User: A lone histidine sits amid the largely hydrophobic site on my target, a condensation domain-containing protein from Nocardiaceae.

Target: MQWGGTTMFDDAIPVSSSQADIWLAQQFMPAVPFSIAYFVDIVGAVDVDALVACGSRAHREFSSSTMRVFEVDGTPMQRFVAAETEAVEILDCRGHDRPEERARQWMNDDCRTPLSIYGQLVRLRVLRVEDDRVFWYTRAHHIALDGYASMKVLECFYLLRNFIPDRRTFAVRRSGLVAGSPTE

Starting minibinder: RIKVFFFDDNDYDEAFEDAAEEIEEDLSDDDAEKLKKVFERVLKLLYKDFEFAVDLPKAAADDDDDD

Predicted complex (target, then binder):
């Protein structure tokens, strides 16, 4: 049966023109990560399970963690898979002589290592650096998430983390966010 | 307390220059020129996205008077 090979077109759509540009550049530059990466330094009592749930939910709301890229006859396509998100690993650095430095080195190494464009396009990690301090690490391939969308995911993550579950008592708060270089 | 730190992406320039040199060796002048335009668009997008992301302190989404 000529049609019996696949029905993947049910939920597959073409990539956008900017996604196609990124895909083509990646083919010529396989060692380049093409990723936006950041971490959130959170000081205070932290419920890590709740943190993971908030961050994972924010990325699902923007479809970044569920996006998969593939080829049909040499043409890049995208689809969204609901059940195949990568688990968020927790990296406990508190046993090291300099836990913050070890965590920053791990993140620097990770964000410079390319992801497969045909695999999972988002990587989320919690790095524990002190009993009351964690880093929430996020990297996303630019084909899945641009800088504006990354900011919106971060805002969603922040709002969800700070709120009481009953939305009628819910207050929306801005944070004092500070941008910095990962080499600092 | 919450602080956000973005990783620097300013080292893309060398990779794009090397890729551009390779395509000049392998492709016709017309095809190489078209692909260099793709590379220029991607590089511009990468730097624009980084600049956009690091300007998060703008109070665009919240107003204390709206609660």

How do they meet?

Advisor: That histidine, H142, touches the binder's second helix. Both binder helices cover the target's D21 to M29 stretch, and a binder strand pairs with its A37 to D41 strand. Nothing here is measured; structures and binding effects are all computed.

User: Binder F5 touches target F39 and D41, D49 hydrogen-bonds to target H142, and L56 rests on target L177. Can I order F5H, D49E and L56D without worrying about losing binding?

Advisor: Yes, predicted binding holds steady, and the start remains the incumbent, our best so far. The pose shifts and D56 has no stable partner, but H5 keeps the strand pairing and E49 still bonds to target H142, which may suffice.

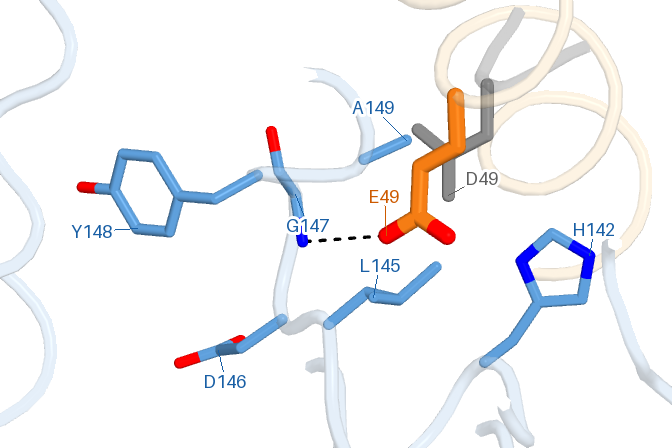
D49E near target H142 and L145, with the old side chain gray, the new orange and target residues blue. Here and below, any dashes link polar atoms that lie close in one sampled model; a bond that most other predictions lack is treated as absent in the text.

User: I23 lies against target F28, V38 against target D21 and L24, and R41 forms a salt bridge with that D21. I23A, V38P and R41E: keep or toss, binding-wise?

Advisor: Toss; predicted binding worsens sharply. No reliable pose emerges, so there are no contacts to read. Proline probably disrupts the second helix, and glutamate may repel target D21.

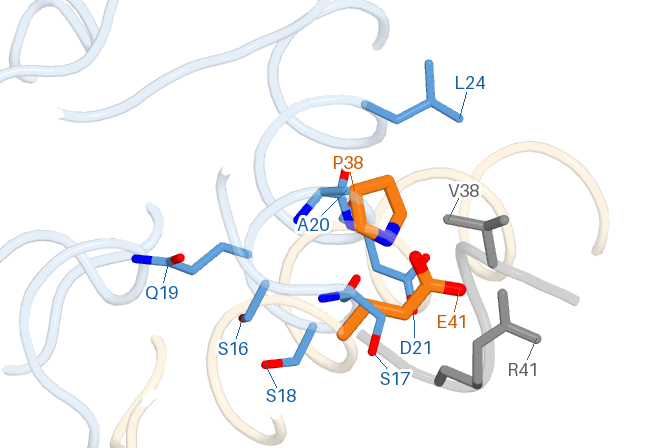
V38P and R41E, laid onto the earlier pose, near target D21 and L24.

User: I'm thinking about F5H, F52Q and D67Q. F5 meets target F39 and D41, F52 meets target M151, and D67 has no regular partner. Worth it?

Advisor: Probably, yes. A gain in binding is predicted, making this the incumbent. Q52 lets go of the target, the pose shifts, and binder I2 reaches target I42. The repositioning may help, though no single change can take credit.

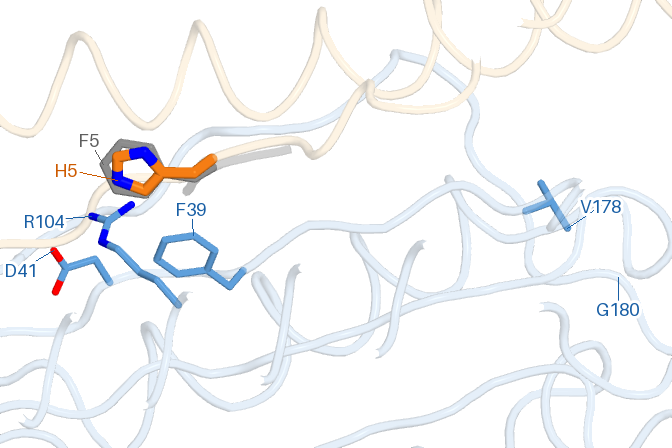
F5H beside target F39 and D41.

User: K3 pairs with target D41's backbone, N10 touches target P33, L35 touches target L24 and F28, and P57 grazes target V172. Would the K3E, N10Y, L35I, P57S variant bind less well than the incumbent?

Advisor: No, it is predicted to bind better, and all four carry forward. E3 forms a salt bridge with target R173 despite the acidic D41 nearby. Y10 adds target V32, S57 meets target F157 and V172, and I35 keeps only target F28. Charge pairing, wider packing and removing a helical proline could each contribute.

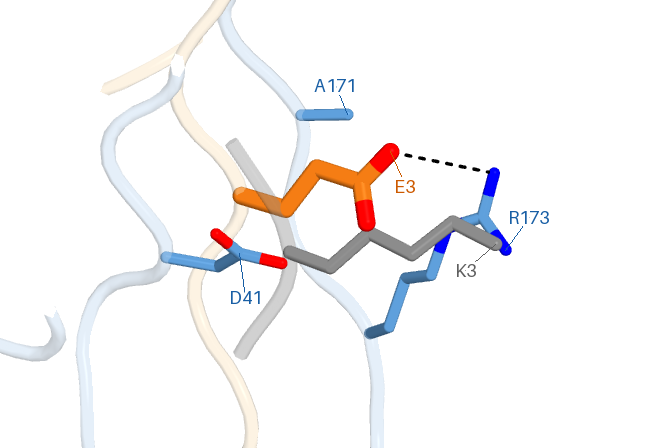
K3E with target D41 and R173.

User: F6 contacts target I36 and Y38 and bonds to the target backbone at R173 and S175. I23 touches target F28, and S57 target F157 and V172. Can I order F6L, I23V and S57R without losing binding?

Advisor: Yes, binding is expected to hold; the incumbent stays. L6 only grazes the target and R57 disengages, while V23 keeps its contact. A new salt bridge from binder D63 to target R161 may compensate.

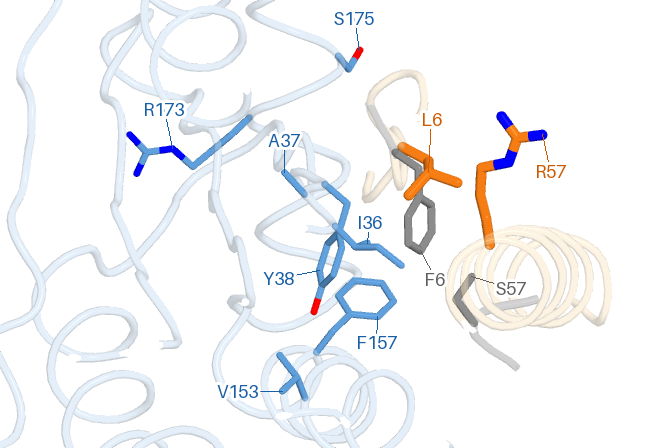
F6L and S57R with target I36, Y38 and F157.

User: V38 covers target D21 and L24, F39 covers target A25, F28 and M29, and L46 covers target F34 and H142. V38N, F39M and L46Q: keep or toss?

Advisor: Toss; modelled binding is far worse. N38 retains only target D21, M39 loses its hold, and Q46 merely brushes the surface. This helix face probably needs hydrophobic side chains that fill the space, and amides are costly to bury.

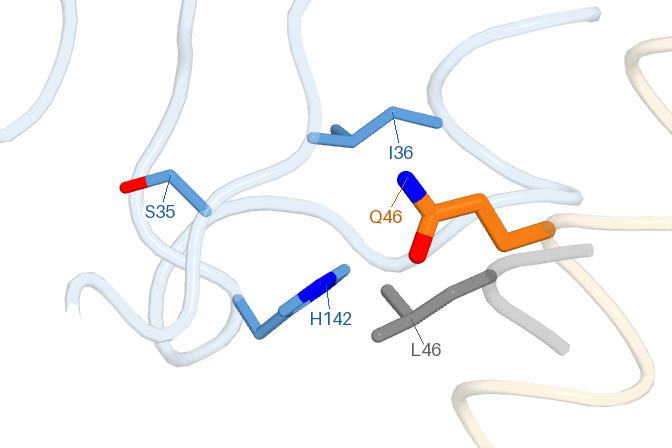
L46Q near target S35, I36 and H142, with the old binder laid onto the new pose.

User: V4 sits against target V40, F157, F170 and V172, and V38 against target D21 and L24. L56 touches target S150, and Q67 skims target R167. Are V4I, V38A, L56D and Q67N worth it?

Advisor: Not for binding; no difference is expected, so the incumbent stands. I4 nestles against target Y38, V40 and F157, A38 loosens, D56 hydrogen-bonds to target S150, and N67 is free. Small gains and losses seem to cancel.

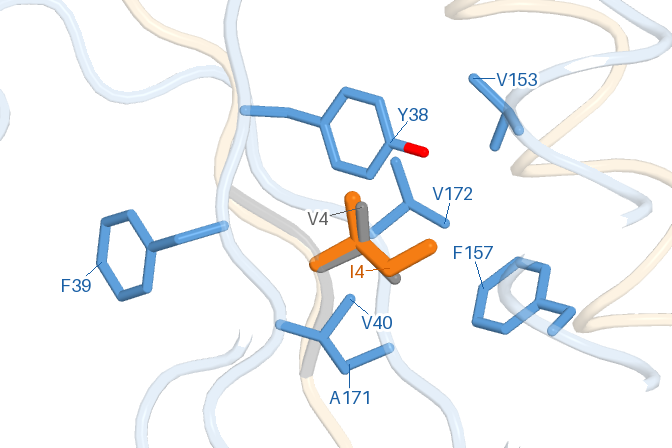
V4I among target Y38, V40 and F157.

User: E3 bridges to target R173, A19 touches target M29, and V42 touches target D21, I22 and A25. Would the E3D, A19E, V42L variant bind less well?

Advisor: Yes, far less well, by prediction. D3 loses the salt bridge, E19 puts a charge against the target's nonpolar F28 and M29, and L42 keeps only target I22. Binder F6 also loses its backbone bond to target R173. Shorter reach, buried charge and crowding are all plausible causes.

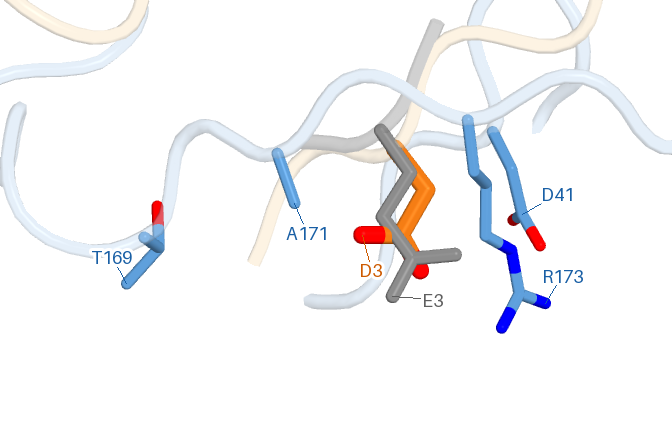
E3D with target D41 and R173.

User: R1 forms a salt bridge with target D41 and a backbone bond with target V43, near the target's R133. D55 is unengaged, and A60 touches target F157. Can I order R1Y, D55E and A60K safely?

Advisor: Yes, computed binding is about level, leaving the incumbent in place. Y1 keeps the backbone bond and sheds both an attraction and a repulsion, perhaps an even trade. E55 stays free, and K60 still touches target F157, though near the positive target R161.

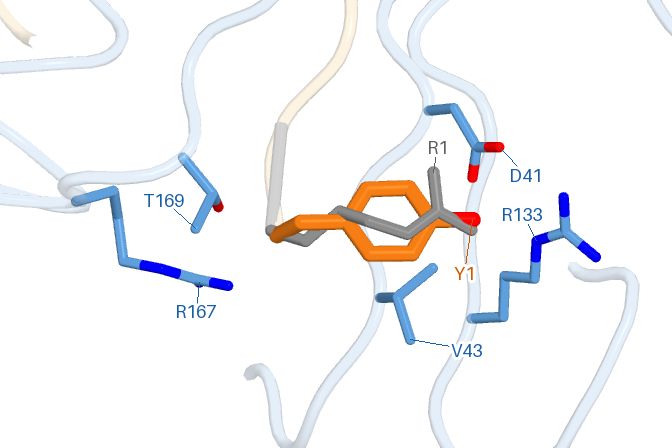
R1Y near target D41, V43 and R133.

User: With R1 again at target D41 and V43, A60 on target F157, and D65 brushing target R167 and R168, what about R1G, A60F and D65R: keep or toss?

Advisor: Keep; predicted binding improves, and this becomes the incumbent. F60 spans target L154 and F157, and binder L56 gains target V153. G1 only skims target T169, and R65 has no lasting partner. Fuller coverage of the hydrophobic patch is a likely reason, although A60F is not tested alone.

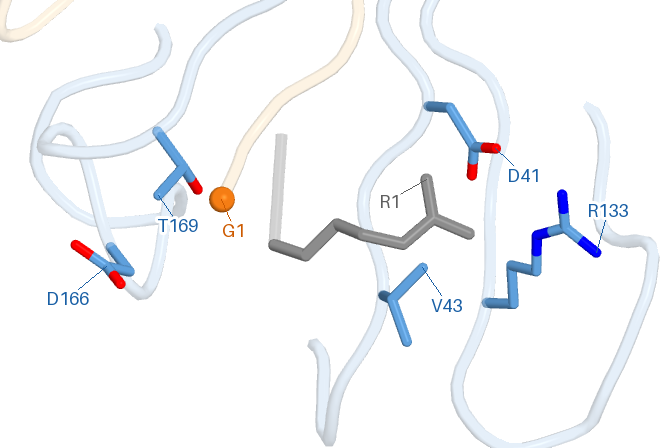
R1G near target D41, V43 and T169.

User: I'm considering D9E, F16N, R41N and L45Q. D9 and R41 form salt bridges with target R112 and D21 respectively, F16 lies on target M29 and F34, and L45 on target I22. Worth it?

Advisor: Probably not; binding is predicted to fall steeply. E9 hydrogen-bonds to target H142, but both salt bridges vanish, N16 keeps only target M29, and Q45 disengages. Both helices probably lose too much grip.

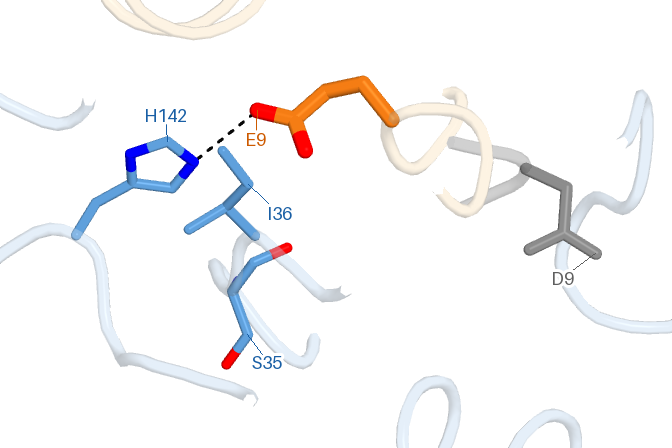
D9E near target S35, I36 and H142, with the old binder laid onto the new pose.

User: E3 pairs its charge with target R173, and D9 with target R112. F6 contacts target Y38 and V172. Would the E3Q, F6L, D9L variant bind less well?

Advisor: No, about as well in the prediction, so the incumbent remains. The pose shifts, both salt bridges and several backbone bonds disappear, and L6 makes only glancing contact. The contacts don't explain this tolerance, but it suggests neither bridge is essential.

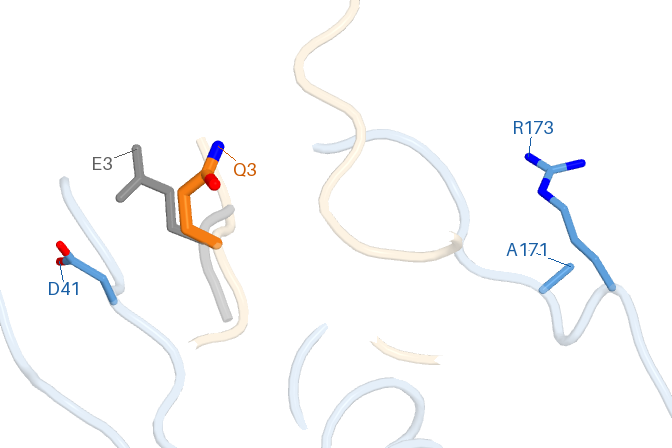
E3Q with target D41 and R173.

User: I2 touches target I164 and F170, A53 grazes target I36, A149 and V153, and F60 covers target L154 and F157. Can I order I2M, A53V and F60L without losing binding?

Advisor: Yes, expected binding is steady, and the incumbent is unchanged. M2 adds target V40 and L160, and V53 settles into the patch alanine only grazes. That may offset L60 keeping just target F157.

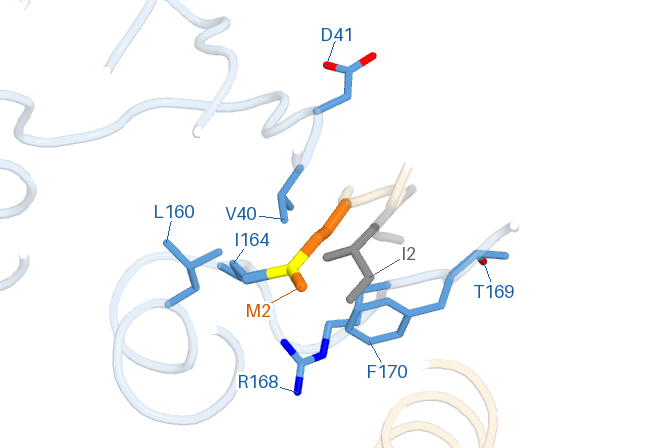
I2M among target V40, L160, I164 and F170.

User: F16 rests on target M29 and F34, R41 bridges to target D21, and D62 has no fixed partner. F16E, R41Y and D62L: keep or toss?

Advisor: Toss; predicted binding worsens. E16 scarcely reaches target M29, Y41 hydrogen-bonds to target S18 and leans on target D21, and L62 stays free. The pose shifts, costing some strand pairing. Losing the aromatic packing, the salt bridge or both is the likely cause.

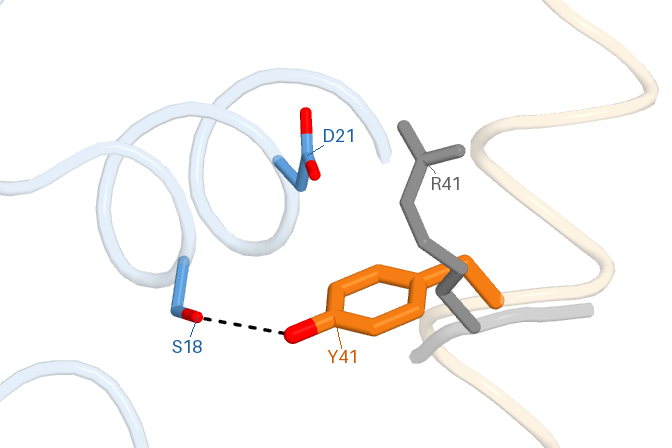
R41Y beside target S18 and D21.

User: F6 touches target Y38 and V172, while F7 pairs with target A37 and lodges among target Y38, F39, M107, N108, C111 and Y137. F16 meets target M29 and F34, and L46 target F34 and H142. Are F6R, F7G, F16H and L46V worth it?

Advisor: Probably not; a large drop in binding is predicted. H16 and V46 keep their partners, but R6 disengages and G7 leaves the pocket as the pose shifts. That points to the strand, where glycine offers no side chain and adds flexibility.

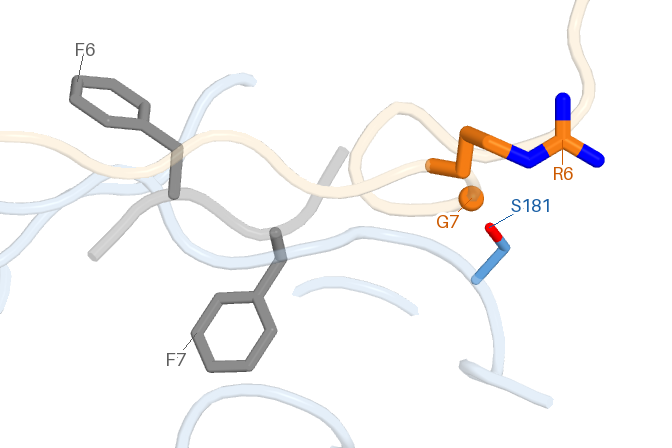
F7G and F6R with target S181, the old binder laid onto the new pose.

User: I2 contacts target I164 and F170, L56 contacts target S150, V153 and L154, and K58 skims target V172. Would the I2Q, L56V, K58I variant bind less well?

Advisor: No, modelled binding is similar, and the incumbent stays. Q2 keeps its contacts and bonds to target V43's backbone, and I58 settles on target V172. These may balance V56 losing target V153.

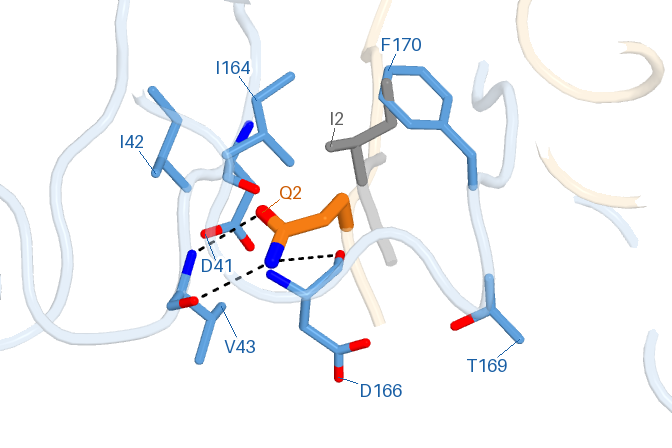
I2Q near target V43, I164 and F170.

User: Which design comes out best, and what does this target want?

Advisor: The best carries R1G, K3E, F5H, N10Y, L35I, F52Q, P57S, A60F, D65R and D67Q. It is predicted to bind far better than the start, with a confidently modelled interface.

Its sequence: GIEVHFFDDYDYDEAFEDAAEEIEEDLSDDDAEKIKKVFERVLKLLYKDFEQAVDLSKAFADDDRDQ

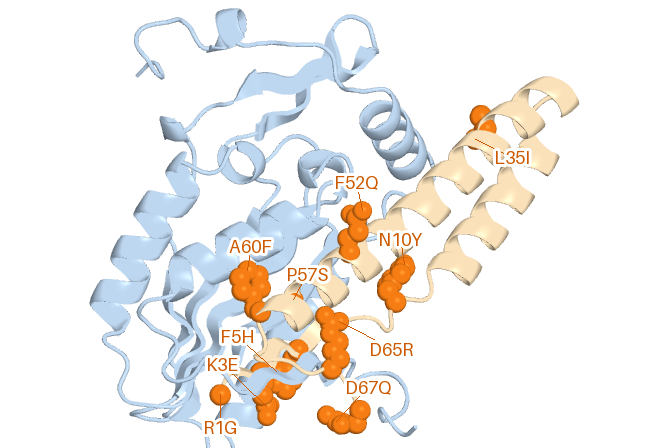
The final complex, with the target pale blue, the binder pale orange and side chains that differ from the start as orange spheres.

The changes come in groups, so individual roles are inferred. The predictions favor a binder strand at positions 2 to 7, paired with the target's A37 to D41 and A171 to R173 segments, with binder F7 filling the pocket by target M107 and Y137. Binder positions 2 and 6 are more forgiving.

They also favor nonpolar side chains at binder 16, 19, 39, 42, 45 and 46, over the target's I22 to F34 surface, and arginine at 41 facing target D21. Phenylalanine or leucine at binder 60 suits target F157. They disfavor glycine at binder 7, proline within the second helix, and charges or amides on the helix faces covering target F28, M29 and F34.